The binder covers a patch of short helices and loops on the target, an oxidoreductase molybdopterin-binding domain-containing protein from Nitrospiraceae. This surface mixes nonpolar side chains with polar and charged ones.

The target sequence, which may be one domain of the protein, is: MQSLYFTRKTLTQLPSAHQVFELPTLMPGMNVRGVKLQALLDVVTLNVGADHVTFESQDGKFSACLTIKQAADFGILVYEQDGASFPSERGGPFRLVTPGLGDLCANVKQVGRVIFSKGLIPDSRPPQACPEKE

The starting binder is this nanobody: DVQLVESGGGLVQAGGSLGLSCAASGTISSLGRMGWYRQAPGKQREMVATSNYLGRTNYADSAKGRFTISRDNAKNTVYLQMNSLKPEDTAVYYCNYRELTTVGTLDDYWGQGTQVTVSS

Backbone model:
């Protein structure tokens, strides 16, 4: 398995076309900044055969395992609010959301580890993990 | 630890075609994002086309429908097929490899560039 490390500075340097400045369903009216995971995944050198990515909370109590395609197509990593680090009370400094992923959605607050794997890793998502509007 | 060598540039008439290649070397088992950028005299360097390890591609609007990026992961080589060339495509074309390091920094590697000149 391969772990990924990044910082807020790393995420701000990803292409502007993939930066997201509003989340109208999940964070309506909030001045947030996130980045589409496709931009981050585009620059990762993966081990041969890696096809899944797991986002794990800092305390290890919550995780979501997605195919790399699902993460690239639907994943947004939220990392700023009002020009500062995304606040801890809202799941910062890094929060994974997956708008539009239906019943397979992921919402990982306080992301601590990002792990690539060959094949599915069992995760902690309940069957209806997609959050209602916050 | 990654070296990039471009080839295939030259002079071509407007409407013509040209193929570029870029071979990457170094201690790697796979490549992250590879791509082509270009810089015309007096202009900033701009993205032309990129391809990640899984083959997902991205094109500048000026390149869509005319240019095709492809890669051969076994040879660590990326290609740019340029068709229907226009004088405004005249530039030095640079191969780029970009990766996220294990300490969370974005590193860029660049080739020396190859001149493409399109005469009217």
């Amino acid at each position: 398995m391969q772990s990924l490390y990044f910082t807020r500075k790393t995420l701000t340097q990803l292409p502007s076309a993939h930066q997201v400045f509003e989340l109208p369903t999940l964070m309506p009216g909030m001045n947030v900044r996130g980045v589409k995971l496709q931009a981050l995944l585009d620059v990762v050198t993966l081990n041969v055969g890696a096809d899944h990515v797991t986002f794990e909370s800092q305390d290890g109590k919550f995780s979501a395992c997605l195919t790399i395609k699902q993460a690239a197509d639907f994943g947004i990593l939220v990392y700023e609010q009002d020009g500062a680090s995304f606040p801890s009370e809202r799941g910062g400094p890094f929060r994974l959301v997956t708008p539009g992923l239906g019943d397979l959605c992921a919402n990982v607050k306080q992301v601590g580890r990002v792990i690539f794997s060959k094949g599915l890793i069992p995760d902690s998502r309940p069957p209806q993990a997609c959050p209602e509007k916050e | 630890d990654v070296q990039l060598v471009e080839s295939g540039g030259g002079l071509v008439q407007a409407g013509g075609s040209l193929g570029l290649s870029c071979a990457a070397s170094g201690t790697i088992s796979s490549l992250g994002r590879m791509g082509w950028y270009r810089q015309a005299p007096g202009k900033q360097r701009e993205m032309v086309a990129t391809s990640n390890y899984l083959g997902r591609t991205n094109y500048a609007d000026s390149a869509k429908g005319r240019f095709t990026i492809s890669r051969d992961n076994a040879k660590n080589t990326v290609y740019l097929q340029m068709n229907s060339l226009k004088p405004e495509d005249t530039a030095v074309y640079y191969c780029n490899y970009r990766e996220l390091t294990t300490v969370g920094t974005l590193d860029d590697y660049w080739g020396q560039g190859t001149q493409v000149t399109v005469s009217s």

Numbering runs sequentially along each chain, without an antibody scheme. All structures and binding effects here are computed predictions, and none has been measured.

At the start, the backbone of binder G32 in CDR1 hydrogen bonds to target T45. In CDR2, N52 hydrogen bonds to target D42, while R56 forms a salt bridge with D42 and a hydrogen bond with target Q38. In CDR3, R98, L100 and L106 gather around target V43, and the G104 backbone hydrogen bonds to target T10.

The first trial, G to S at position 104, is predicted to destabilize the complex. The variant has no reliable pose, so the fate of the bond to target T10 is unknown. Glycine may allow a loop shape that serine resists. The starting design remains the current lead.

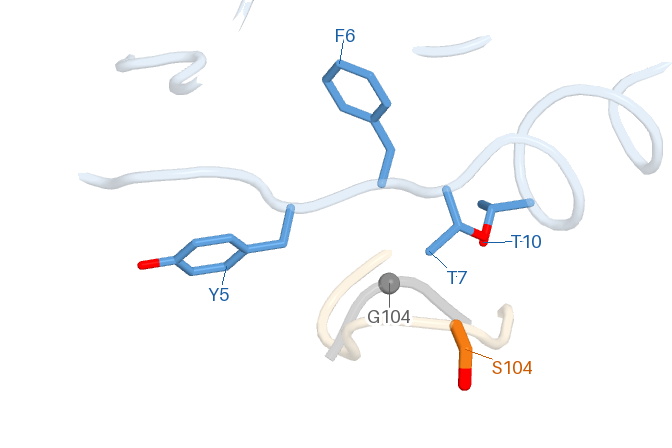
G to S at binder position 104 near target Y5, F6 and T10, with the old side chain gray, the new one orange and target residues blue. Throughout, dashed lines are the polar contacts of just the one model drawn; the text goes by what most predictions agree on, which may be fewer bonds.

Changing R to L at position 98 is predicted to stabilize the complex, and the mutation is kept. Arginine rests against target V43, whereas leucine reaches both V43 and P15, a nonpolar pair that probably suits an uncharged partner. Elsewhere, binder R33 gains contact with target D42 and binder Y53 with target L46, while binder G32 loses its bond to target T45.

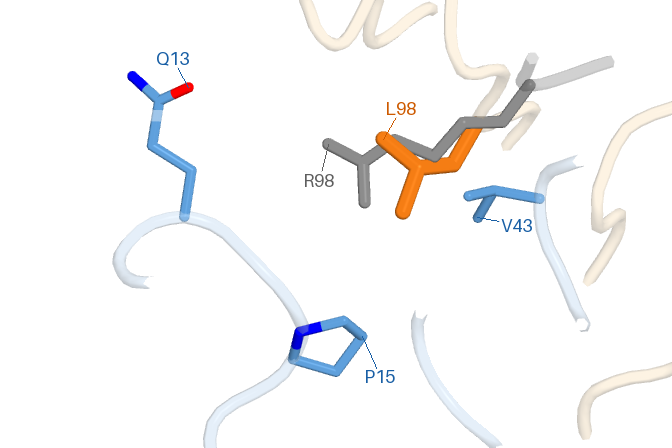
R to L at binder position 98, beside target Q13, P15 and V43.

Together, G to M at position 32 and Y to D at position 53 are predicted to destabilize the complex greatly. In the current lead, G32 only grazes target D42 and T45, while Y53 lies against target L46 and hydrogen bonds to its backbone. The variant cannot be placed with confidence, and either the added bulk or the lost ring could be responsible.

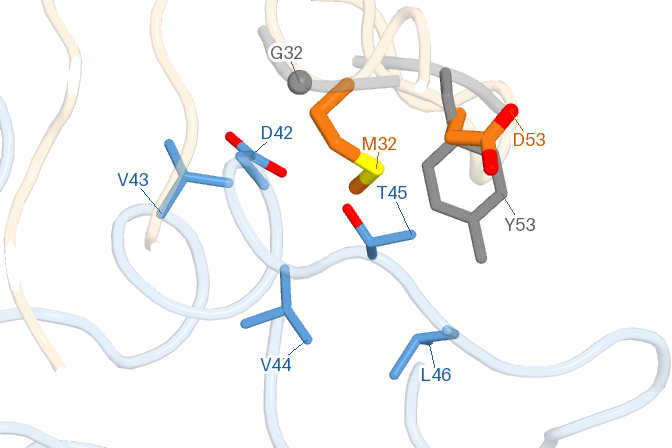
G to M at binder position 32 and Y to D at position 53, along target residues D42 to L46.

S to D at position 30 also brings a large predicted destabilization. Serine only brushes target T45, and no dependable pose emerges with aspartate. So slight a contact does not explain the result, though a charge may be poorly accommodated here.

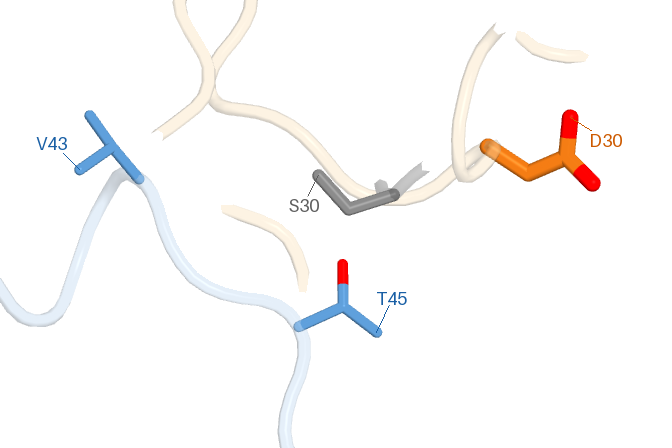
S to D at binder position 30, overlaid on the earlier pose near target V43 and T45.

The next trial pairs L to V at position 31 with L to W at position 98 and is predicted to destabilize the complex severely. L31 had touched target T45 and bonded to it through the backbone, and L98 had covered target P15 and V43. Tryptophan may be too large for that spot, but the pose is uncertain and neither mutation is tested alone.

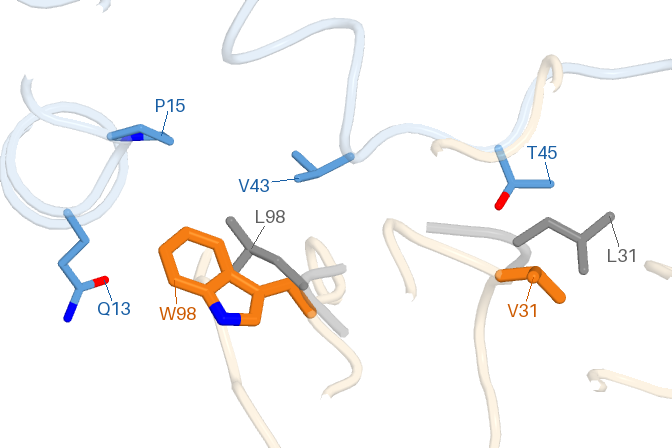
L to V at binder position 31 and L to W at position 98, with target P15, V43 and T45.

Combining G to P at position 32 with L to Y at position 54 is predicted to stabilize the complex, and both are carried forward. Proline, like glycine, hardly touches target T45. Leucine had no steady partner, but tyrosine lies against target L41, L46 and I68, and binder R33 adds contact with target V43. The ring may bury nonpolar surface while proline stiffens CDR1, though their contributions cannot be separated.

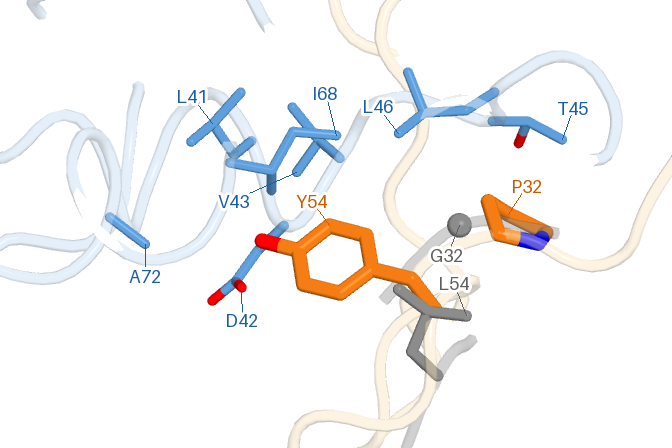
G to P at binder position 32 and L to Y at position 54, with target L41, T45, L46 and I68.

With N to H at position 52 and G to L at position 104, the complex is predicted to be strongly destabilized. The original residues hydrogen bond to target D42 and T10, respectively, and the variant finds no convincing pose. Either larger side chain could disrupt a close polar fit.

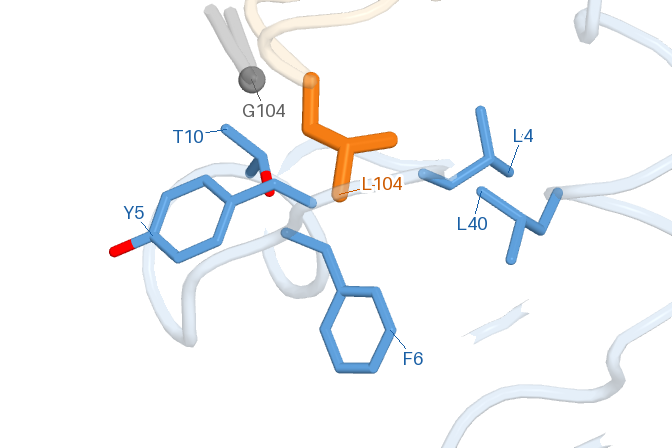
G to L at binder position 104, near target L4, Y5, F6 and T10.

G to S at position 104, retried on the current lead, is predicted to destabilize the complex, this time greatly. Serine keeps the backbone bond to target T10 and adds a hydrogen bond to the backbone of target Y5, while binder S30 loses its packing against target T45. These contacts hardly explain so large a penalty, which again suggests that the loop needs glycine's conformational freedom.

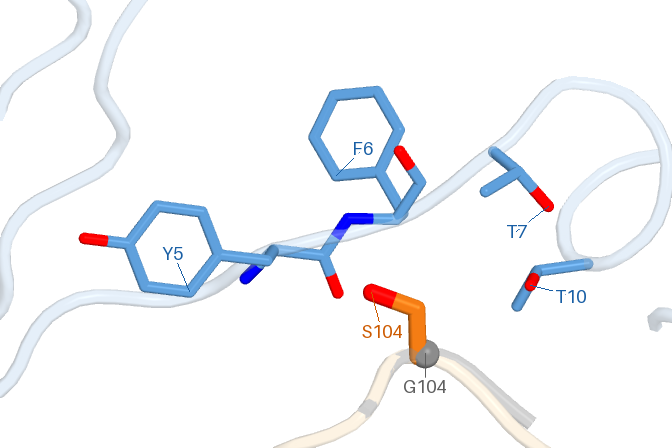
G to S at binder position 104, with target Y5, F6, T7 and T10.

Y to V at position 53 is predicted to destabilize the complex. Tyrosine covers target T45 and L46 and bonds to the L46 backbone, whereas valine, shorter and without a hydroxyl, makes no lasting contact. Binder L106 also leaves target V43. New hydrogen bonds from binder S30 to target T45 and binder Y54 to target L46 apparently do not compensate.

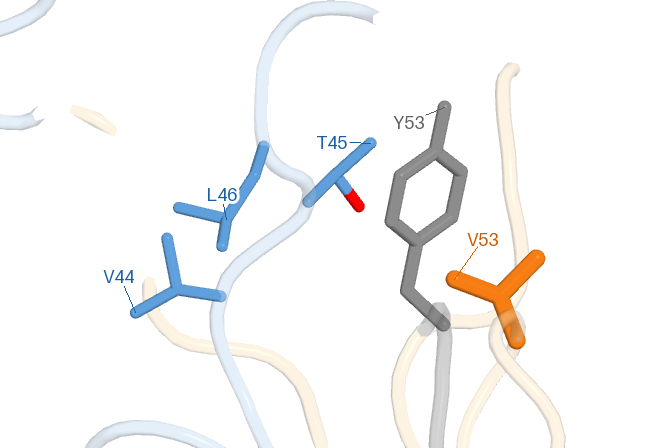
Y to V at binder position 53, beside target V44, T45 and L46.

L to S at position 31 is predicted to stabilize the complex and joins the current lead. Leucine by now only skims target T45, while serine sits against it and makes a backbone hydrogen bond to it. Binder Y54 gains a bond to the target L46 backbone, although binder S30 and Y53 lose packing with target T45, as does binder R33 with target V43. A smaller residue may let the backbone settle closer.

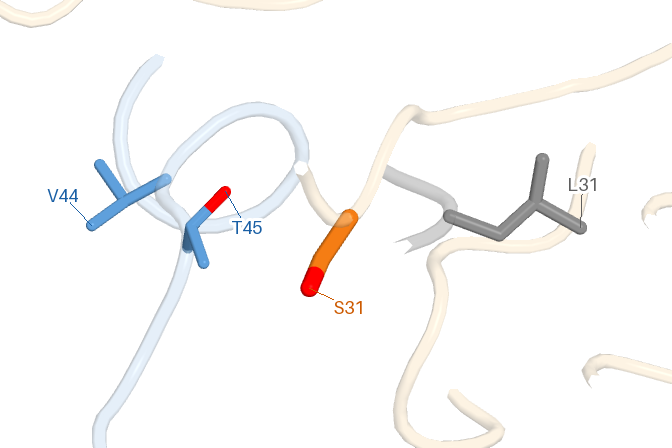
L to S at binder position 31, next to target V44 and T45.

A large destabilization is predicted for L to V at position 98. Valine holds target V43 but no longer reaches P15, and binder L106 regains contact with V43. Since arginine also misses P15, spanning both target residues seems to be leucine's advantage.

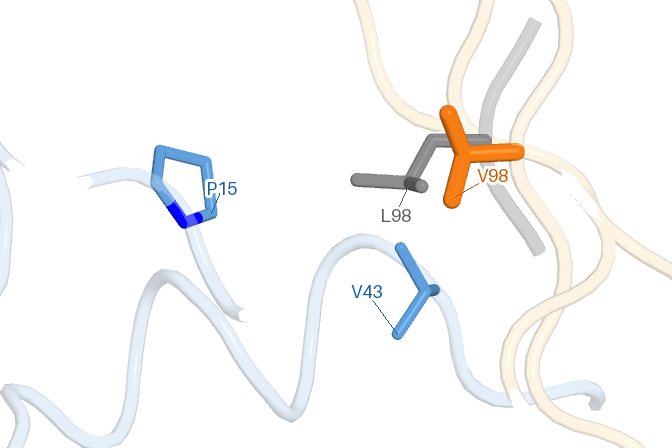
L to V at binder position 98, facing target P15 and V43.

L to G at position 106 is predicted to destabilize the complex sharply. Leucine leans on target Q13 and L14, and without its side chain the binder has no well-defined pose. Lost packing and a looser CDR3 are both plausible causes.

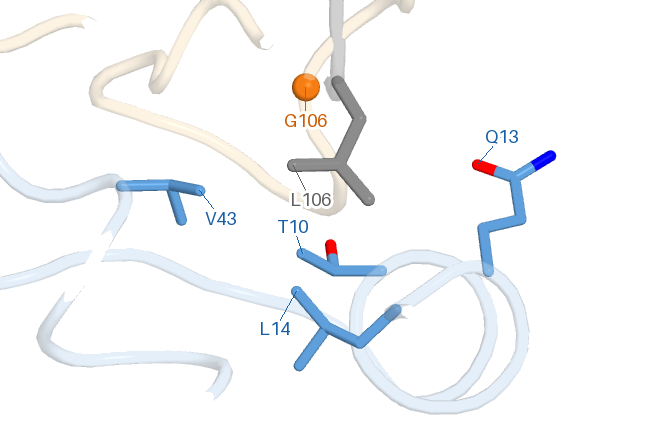
L to G at binder position 106, overlaid on the earlier pose near target T10, Q13, L14 and V43.

S to G at position 30 is predicted to stabilize the complex and is retained. Both residues make only glancing contact with target T45, and the gain appears elsewhere, between binder L100 and target L4. Local contacts offer no explanation, though glycine may ease the CDR1 backbone.

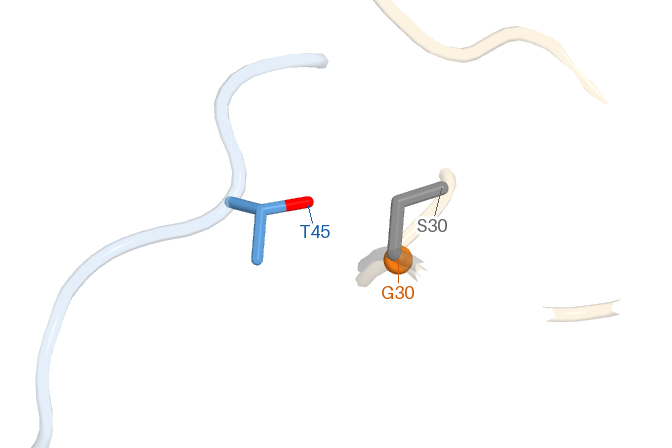
S to G at binder position 30, near target T45.

Y to D at position 54, made with V to A at position 103, is predicted to destabilize the complex greatly. Y54 both packs against target L46 and bonds to its backbone, while V103 scarcely meets target Y5. Losing the ring is the likelier cause, but the variant lacks a trustworthy pose and the trial cannot isolate it.

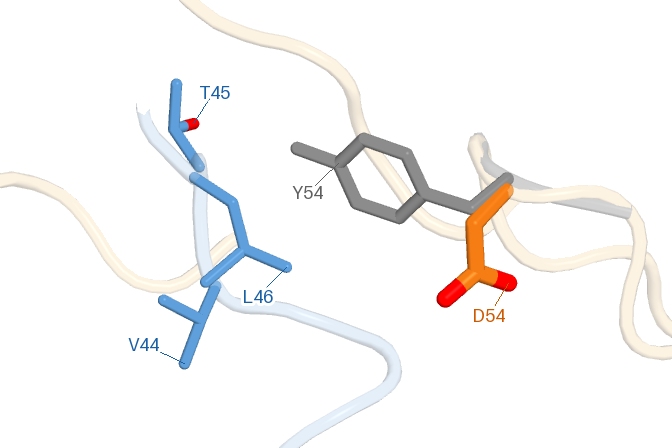
Y to D at binder position 54, overlaid on the earlier pose beside target V44, T45 and L46.

Pairing S to V at position 31 with L to F at position 106 is predicted to destabilize the complex. The pose shifts, and valine trades serine's contacts with target T45 for a backbone bond with target L46. Phenylalanine keeps target Q13 and L14 and adds T10. Binder P32 gains contact with target T45, and binder R33 meets target V43 and forms a salt bridge with D42. However, binder Y54 loses target L46 and binder L98 loses target P15, which may outweigh those gains.

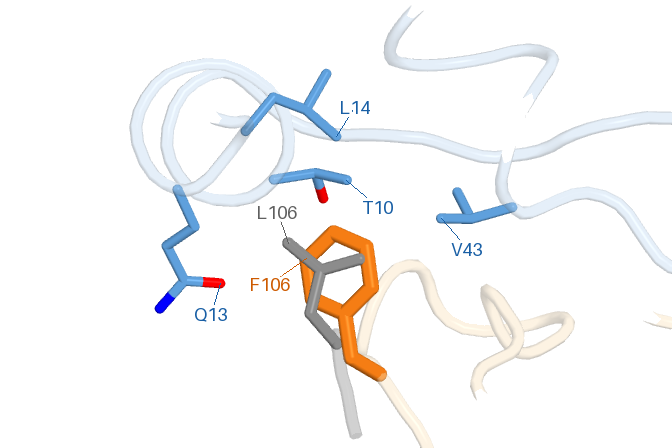
L to F at binder position 106, with target T10, Q13, L14 and V43.

S to I at position 31 is predicted to destabilize the complex strongly. Serine's bond and packing with target T45 give way to faint contacts with target V44, T45, L46 and V48, although binder R33 and L106 pick up target V43. As with leucine, bulk seems to hinder a close approach.

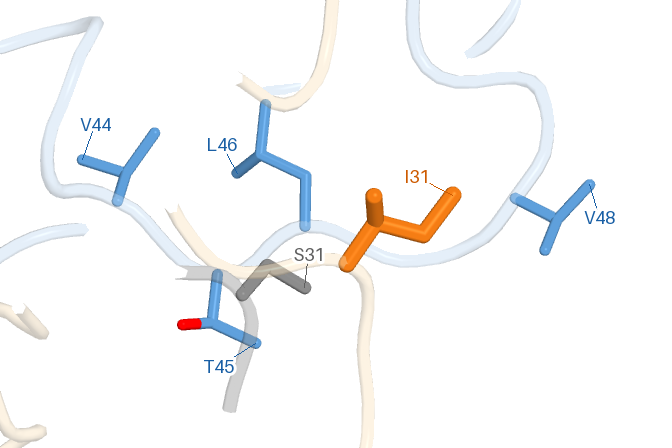
S to I at binder position 31, near target V44, T45, L46 and V48.

The best design overall carries S to G at position 30, L to S at position 31, G to P at position 32, L to Y at position 54 and R to L at position 98. Its interface is confidently modelled, and its complex is predicted to be far more stable than the starting one.

Its sequence is: DVQLVESGGGLVQAGGSLGLSCAASGTISGSPRMGWYRQAPGKQREMVATSNYYGRTNYADSAKGRFTISRDNAKNTVYLQMNSLKPEDTAVYYCNYLELTTVGTLDDYWGQGTQVTVSS

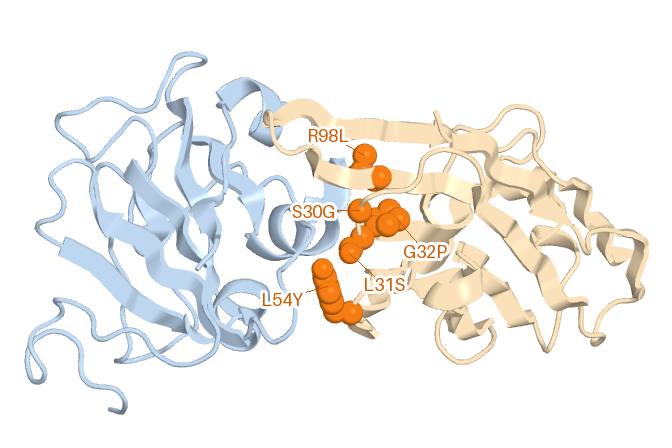
The whole final complex, with the target pale blue, the binder pale orange and side chains that differ from the start as orange spheres.

The predictions favor a binder that covers this target's nonpolar residues with CDR3 leucines: L98 across target P15 and V43, L100 on target L4 and V43, and L106 on target Q13 and L14. They also favor a small residue at binder position 31 whose backbone can bond to target T45, and tyrosines at 53 and 54 near target L46, although Y53 is not a steady contact in the final model. Glycine is preferred at binder positions 30 and 104, and proline is compatible with 32. Binder R33 and N52 meet target D42, and binder R56 ends up in a salt bridge with target D73, close to the like charge of K69, but none of these is tested alone.

The predictions argue against shortening binder positions 53, 98 or 106, adding a side chain at 104, or placing a bulky one at 31. Aspartate fares poorly at 30, and also at 53 and 54, where it appears only in paired mutations. An added hydrogen bond or salt bridge does not by itself make the modelled complex more stable.